Client: The target is a bacterial DUF3006 domain-containing protein: MSEHEFEVWVVDSVGDGIAVLVEEGDEELPSLIEMSADLLGSVAIEGAVLVVPLGEIGEPLWDKAKRNLDREQALKAEAERMLDRLQKRDPGGDIAL

The starting minibinder is: NRLKEKLEKILELSKRIKKKPSSQWMIYLIQMVEALPDISDDIIELKKVVDYFYQTFVKMKENPGKRGEYMKKLNKAINIIIELLKKVIAQQ

Co-folded model of the target and the binder:
Amino acid sequence: MSEHEFEVWVVDSVGDGIAVLVEEGDEELPSLIEMSADLLGSVAIEGAVLVVPLGEIGEPLWDKAKRNLDREQALKAEAERMLDRLQKRDPGGDIAL
Amino acid sequence: NRLKEKLEKILELSKRIKKKPSSQWMIYLIQMVEALPDISDDIIELKKVVDYFYQTFVKMKENPGKRGEYMKKLNKAINIIIELLKKVIAQQ
């Protein structure tokens, strides 16, 4: 049995005291969970990339989550490149829906 | 069939996005759809509507005063994405 020592989660949004987290991984569909922003404390910031250590039974230890600022920058750059690519293919044209 | 299985995963993700929009899920949707082979006009159209959907979501976040207008467009686009996926899956 192979288990990860940590999990990586992106803070997708924070609002009304609720943080929405999306797991990074190479499996089929990224997991999405909601939790109280208070559990994350100072790292409950939209766009933050959290490295979350796992406990002995594989549970995420949210109170020990730390930001990975290099990964945050990488994801922002990837998103900017994606949007730039999409705009060049269809710059400002609306789809007739 | 590997293509059919991939399309079914994309359809499931699209249904989840319709229920709860998420920037990260939308980025994943684009990546999965971009990896599809351009074997039919329906797949080519799917890619265009997914691109439009994400760009419209970004515009909505940039224009909070026009949220209702953008939400109508997003709802129409995600429904079209789901219907195109069902159509392509049926062809496989």
């Amino acid at each position: 049995m192979s288990e990860h020592e940590f999990e990586v989660w992106v803070v997708d949004s924070v609002g009304d005291g609720i943080a929405v987290l999306v797991e990074e991984g190479d499996e089929e569909l990224p997991s999405l969970i909601e939790m109280s922003a208070d559990l994350l404390g100072s790292v409950a910031i939209e766009g933050a990339v959290l490295v979350v250590p796992l406990g002995e039974i594989g549970e995420p230890l949210w109170d020990k989550a730390k930001r990975n600022l290099d990964r945050e920058q990488a994801l922002k750059a990837e998103a900017e490149r994606m949007l730039d690519r999409l705009q060049k293919r269809d710059p400002g044209g609306d789809i007739a829906l | 069939n590997r293509l059919k299985e991939k399309l079914e995963k994309i359809l499931e993700l699209s249904k989840r996005i319709k229920k709860k929009p998420s920037s990260q899920w939308m980025i994943y949707l684009i990546q999965m759809v971009e990896a599809l082979p351009d074997i039919s006009d329906d797949i080519i159209e799917l890619k265009k509507v997914v691109d439009y959907f994400y760009q419209t979501f970004v515009k909505m976040k940039e224009n909070p005063g026009k949220r209702g207008e953008y939400m109508k467009k997003l709802n129409k686009a995600i429904n079209i994405i789901i219907e195109l996926l069902k159509k392509v899956i049926a062809q496989q």

Consultant: All structures and binding outcomes here are computed predictions, and none has been checked by experiment.

Client: Binder Trp25 hydrogen-bonds to the backbone of target Pro30 and rests against Pro30 and Leu32. Does W25Y sacrifice binding strength?

Consultant: Yes, a great deal of predicted strength is sacrificed. The variant has no reliable bound position, so its contacts are unknown. Tyrosine is aromatic too, but probably cannot match the indole's combination of broad surface and well-placed hydrogen-bond donor.

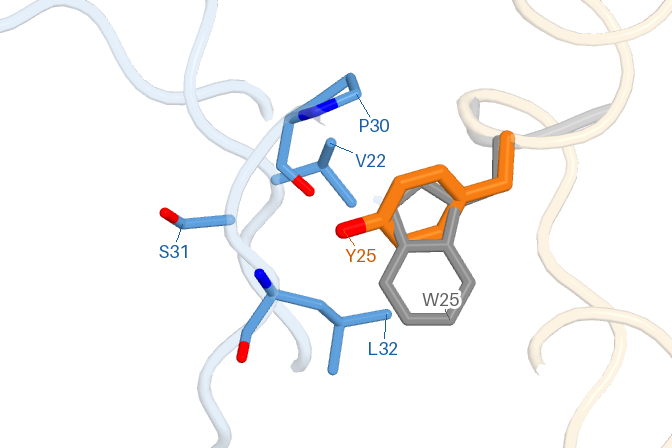
W25Y, with the old side chain gray, the new one orange, and target Val22, Pro30, Ser31 and Leu32 blue. Dashes in these pictures mark polar contacts in a single prediction; some don't hold up in repeat predictions, and the text doesn't count them.

Client: Binder Leu13 touches target Leu29, and binder Glu34 forms salt bridges with target Arg85 and Arg89. Can you tell me whether L13F with E34P damages the interface?

Consultant: Yes, predicted binding suffers badly, and the docking becomes uncertain. Proline removes the charge and tends to disrupt helices, making it the likelier cause, though this step cannot separate the mutations.

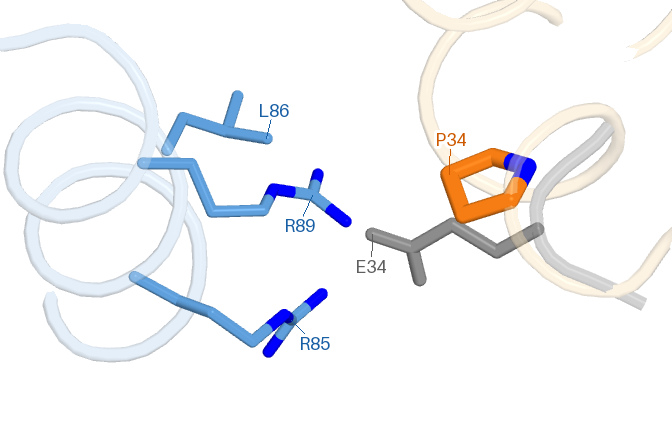
E34P beside target Arg85, Leu86 and Arg89.

Client: Binder Ile30 lies against target Met82, and Trp25 against target Pro30 and Leu32. What is the impact of W25K with I30V?

Consultant: Computed binding strength decreases sharply, with no dependable complex. Flexible lysine seems a poor substitute for a flat ring, but the share due to I30V is unknown from this pair.

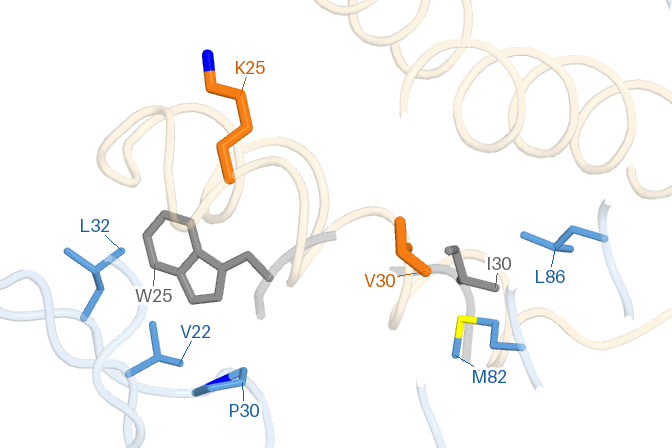
W25K and I30V with target Pro30, Leu32, Met82 and Leu86.

Client: Is E34S, which replaces the binder glutamate paired with target Arg85 and Arg89, an upgrade?

Consultant: No, a predicted downgrade, and the binder's placement is in doubt. Serine is short and neutral, so it presumably offers those arginines little.

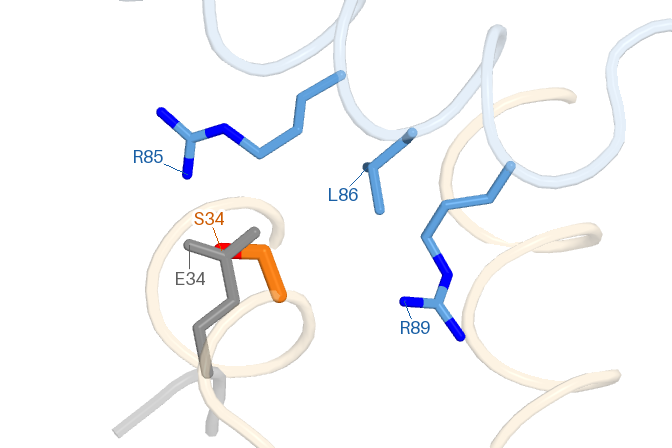
E34S near target Arg85, Leu86 and Arg89.

Client: Does E34Y, a larger replacement for that salt-bridging glutamate, sacrifice binding strength?

Consultant: Yes, modelled strength falls steeply, and no clear binding mode emerges. Tyrosine has reach but no negative charge, which suggests that size is no substitute here.

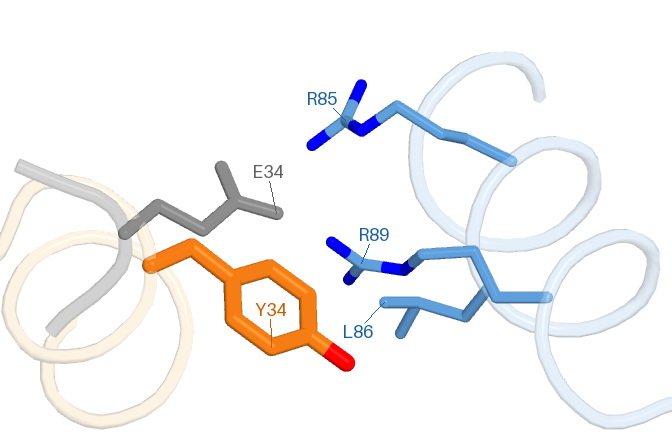
E34Y near target Arg85, Leu86 and Arg89.

Client: Back at the binder tryptophan that covers target Pro30 and Leu32, does W25E damage the interface?

Consultant: Yes, binding is expected to suffer severely, with no trustworthy arrangement of the chains. A carboxylate suits this nonpolar patch poorly and cannot donate the hydrogen bond. Alongside the tyrosine and lysine results, that points to a need for the indole itself.

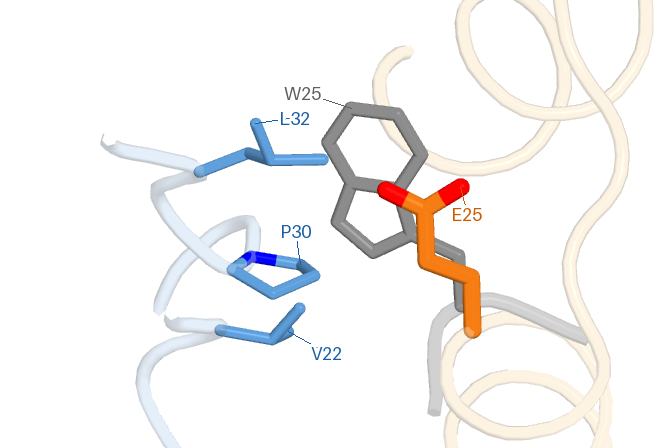
W25E with target Val22, Pro30 and Leu32.

Client: Binder Glu12 touches target Leu29, and binder Ser23 makes a backbone hydrogen bond to target Asp12. Identify the impact of E12V with S23K.

Consultant: Predicted binding strength decreases greatly, leaving no reliable contacts to inspect. Valine may weaken helix 1, or lysine may disturb the start of helix 2; either could be responsible.

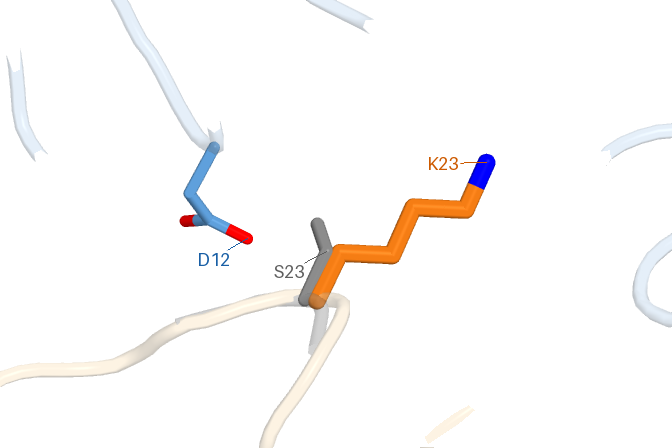
S23K beside target Asp12.

Client: Is S23E alone, at that same backbone link to target Asp12, an upgrade?

Consultant: No, a large computed downgrade, without a settled docking position. A plausible reason is repulsion between the new glutamate and the target's aspartate.

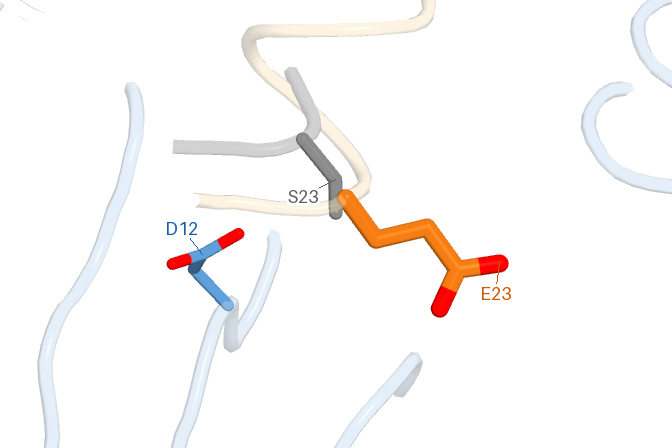
S23E beside target Asp12.

Client: Binder Ser22, in the loop before helix 2, also hydrogen-bonds to target Asp12. Does S22K sacrifice binding strength?

Consultant: Yes, much of the predicted strength is lost, and the complex is poorly defined. Lysine's charge complements aspartate, so the short reach and geometry of serine probably matter more. The starting design remains the baseline.

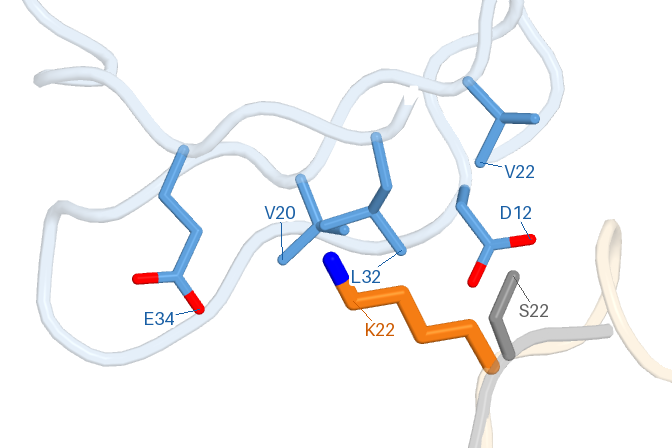
S22K among target Asp12, Val20, Val22, Leu32 and Glu34.

Client: Binder Tyr28 hydrogen-bonds to the backbone of target Glu28 and leans on Leu29 and Pro30. Can you tell me whether Y28K damages the interface?

Consultant: No, it is predicted to benefit binding greatly. Lys28 hydrogen-bonds to the backbone of target Glu27 and lies along target Glu28 and Pro30. This target loop carries Asp26, Glu27 and Glu28, so a flexible, positive side chain likely suits it. Y28K enters the baseline.

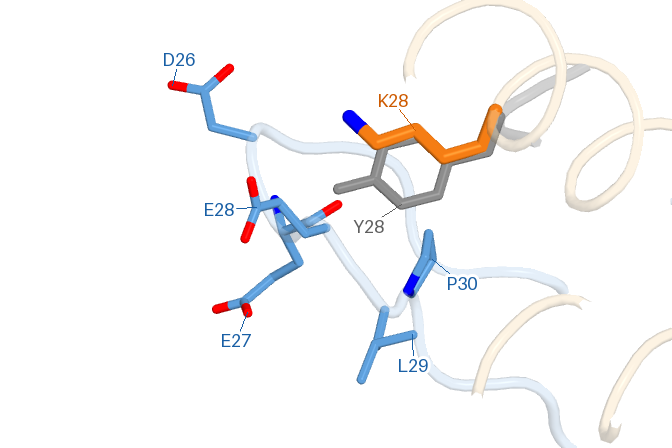
Y28K at the target loop from Asp26 to Pro30.

Client: What is the impact of I30V alone, shortening the binder isoleucine that touches target Met82?

Consultant: Modelled binding strength increases. Val30 touches both Met82 and Leu86 on the target helix, and binder Tyr54 now reaches Met82 too. The smaller side chain may let the helices settle closer. This also suggests W25K drove the earlier paired loss, although the baseline differs. I30V is kept.

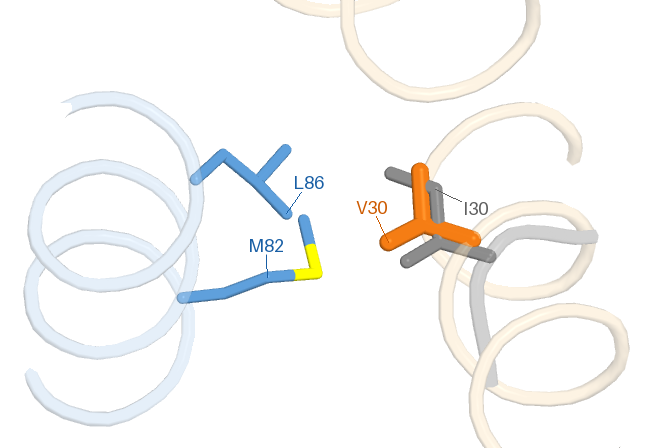
I30V with target Met82 and Leu86.

Client: Binder Lys9 lies against target Glu28 and forms a salt bridge with it, while binder Val49 only grazes target Ile95. Is K9H with V49A an upgrade?

Consultant: No, a predicted downgrade. His9 still touches Glu28, but with a hydrogen bond in place of the salt bridge, and Ala49 has no lasting target contact. Weaker charge attraction or lost nonpolar surface could each contribute.

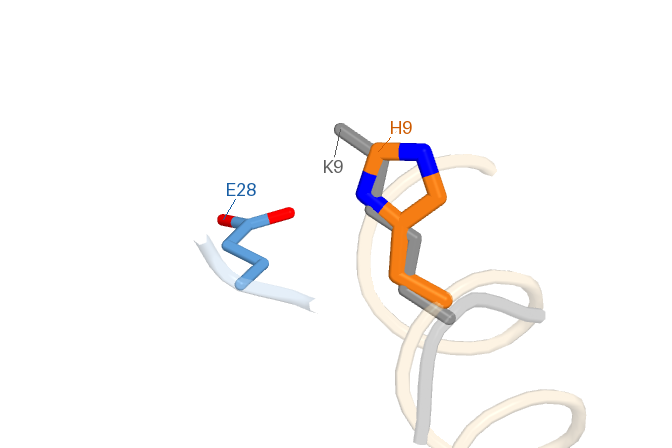
K9H beside target Glu28.

Client: Binder Ser22 hydrogen-bonds to target Asp12. Binder Gln24 does so through its backbone, and sits against target Val10, Asp12 and Val22. Does S22W with Q24R sacrifice binding strength?

Consultant: Yes, computed strength drops heavily, and the binder cannot be placed with confidence. Both mutations add bulk where helix 2 meets the target's strands, so crowding is plausible, from either or both.

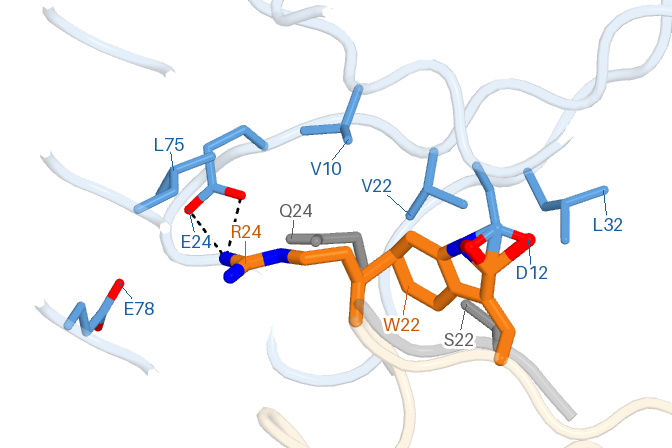
S22W and Q24R with nearby target residues, including Val10, Asp12, Val22 and Leu32.

Client: Binder Met32 contacts target Glu28, and binder Ala77 just brushes target Leu97. Does M32Y with A77L damage the interface?

Consultant: Yes, predicted binding suffers greatly. Tyr32 adds a hydrogen bond to the backbone of target Glu28, and binder Leu77 and Lys73 meet Leu97. However, binder Lys28 loses its bond to target Glu27, and binder Tyr52 and Ile80 leave Leu97. The larger residues may displace better contacts than they create.

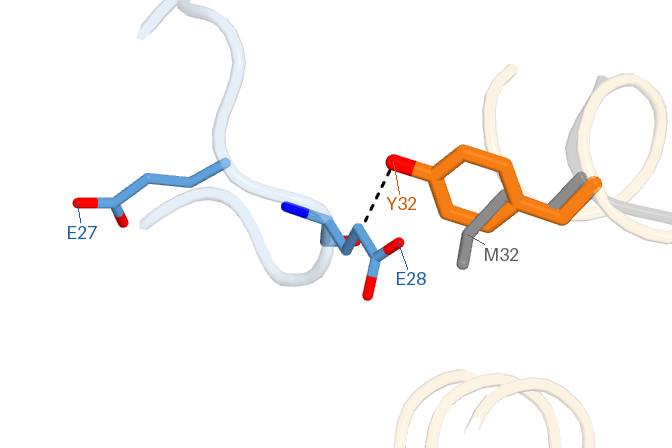
M32Y with target Glu27 and Glu28.

Client: Binder Val30 nestles against target Met82 and Leu86. Identify the impact of V30L.

Consultant: Expected binding strength decreases. Leu30 keeps both partners, but binder Tyr54 loses Met82. That contact appears with valine and with neither isoleucine nor leucine, so the smaller residue probably leaves room for it.

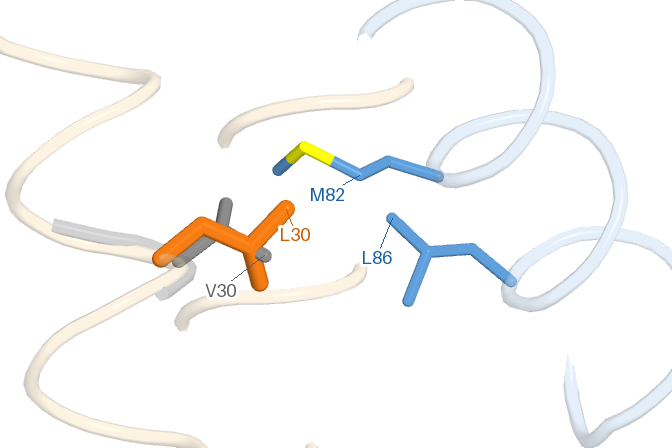
V30L with target Met82 and Leu86.

Client: Binder Gln55 touches target Leu86 and Gln87, and binder Ile80 touches target Leu97. Is Q55L with I80K an upgrade?

Consultant: Yes, a predicted upgrade, and both mutations join the baseline. Leu55 rests on target Leu86 and Asp90, Lys80 retains Leu97, and binder Lys73 gains a salt bridge to target Asp94. Binder Leu13 and Tyr52 give up target Leu29 and Leu97, respectively. Leucine may suit the nonpolar helix face, and added positive charge the acidic tail, but neither mutation can be credited alone.

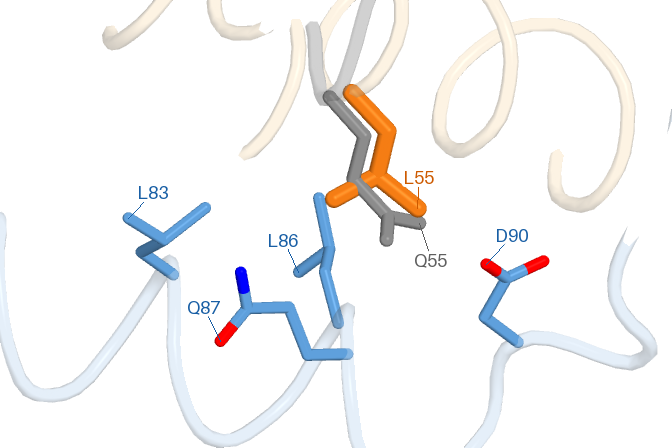
Q55L among target Leu83, Leu86, Gln87 and Asp90.

Client: Binder Glu34 pairs with target Arg85 and Arg89. Binder Tyr52 now hydrogen-bonds to target Asp94 and contacts Asp94 and Ile95. Does E34F with Y52L sacrifice binding strength?

Consultant: Yes, the modelled loss is large. Phe34 finds no stable partner, and Leu52 lies along target Ile95, Ala96 and Leu97 without the hydrogen bond. Binder Val30 and Leu55 both lose target Leu86, and Leu55 also loses Asp90. Removing the polar anchors may loosen this whole region.

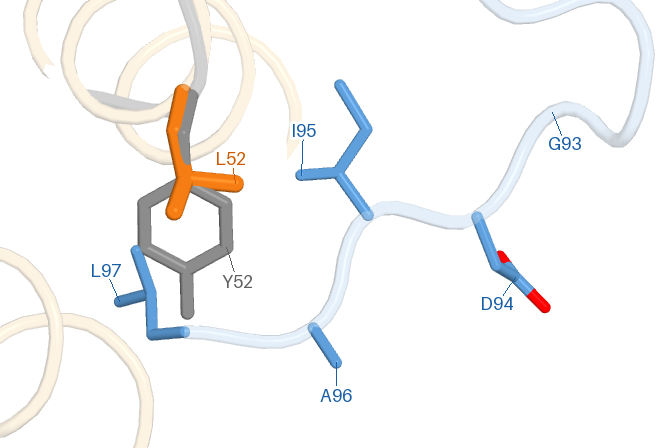
Y52L along the target stretch from Gly93 to Leu97.

Client: With binder Ser23 bonded through its backbone to target Asp12, and binder Glu34 paired with the target arginines, does S23Y with E34Q damage the interface?

Consultant: Yes, binding is predicted to suffer. Tyr23 keeps the backbone bond, so that link can survive a large side chain. Gln34 makes no persistent contact, while binder Leu55 loses target Asp90 and binder Lys73 loses its bridge to Asp94. The missing charge is the likelier cause, in line with the other Glu34 mutations, though S23Y may contribute.

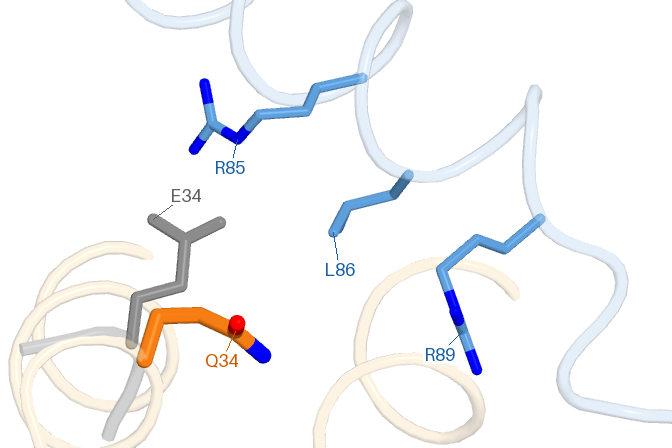
E34Q near target Arg85, Leu86 and Arg89.

Client: Binder Lys48 makes only glancing contact with target Ile95. Is K48A an upgrade?

Consultant: No, more of a sidegrade in the predictions. Ala48 skims Ile95 just as lightly, suggesting this side chain contributes little. The baseline keeps Lys48.

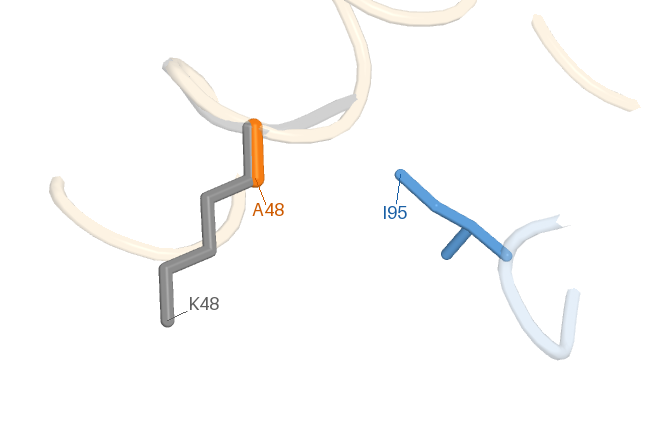
K48A beside target Ile95.

Client: Which design ranks best overall?

Consultant: The one carrying Y28K, I30V, Q55L and I80K, which has a confidently modelled interface and is predicted to bind far better than the start: NRLKEKLEKILELSKRIKKKPSSQWMIKLVQMVEALPDISDDIIELKKVVDYFYLTFVKMKENPGKRGEYMKKLNKAINKIIELLKKVIAQQ

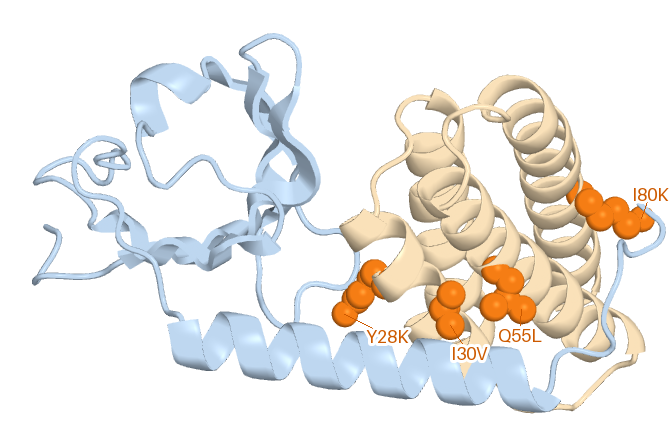
The final complex, with the target pale blue, the binder pale orange, and side chains that differ from the start as orange spheres.

Client: What does this target want from a binder?

Consultant: The predictions favor binder Trp25 over target Pro30 and Leu32, with binder Ser22 and the backbone of Ser23 and Gln24 holding target Asp12. They favor complementary charges: binder Lys9 and Lys28 at the acidic loop, Glu34 facing target Arg85 and Arg89, and Lys73 facing target Asp94, which also accepts a hydrogen bond from binder Tyr52. Against target Met82 and Leu86, they prefer compact, nonpolar Val30, with Tyr54 alongside. Binder Leu55 and Lys80 are supported only as a pair.

They argue against replacing binder Trp25, removing the charge of binder Glu34, enlarging Ser22 or Val30, or placing an acid at position 23 beside target Asp12. Extra bulk that gains new contacts while displacing existing ones is also disfavored.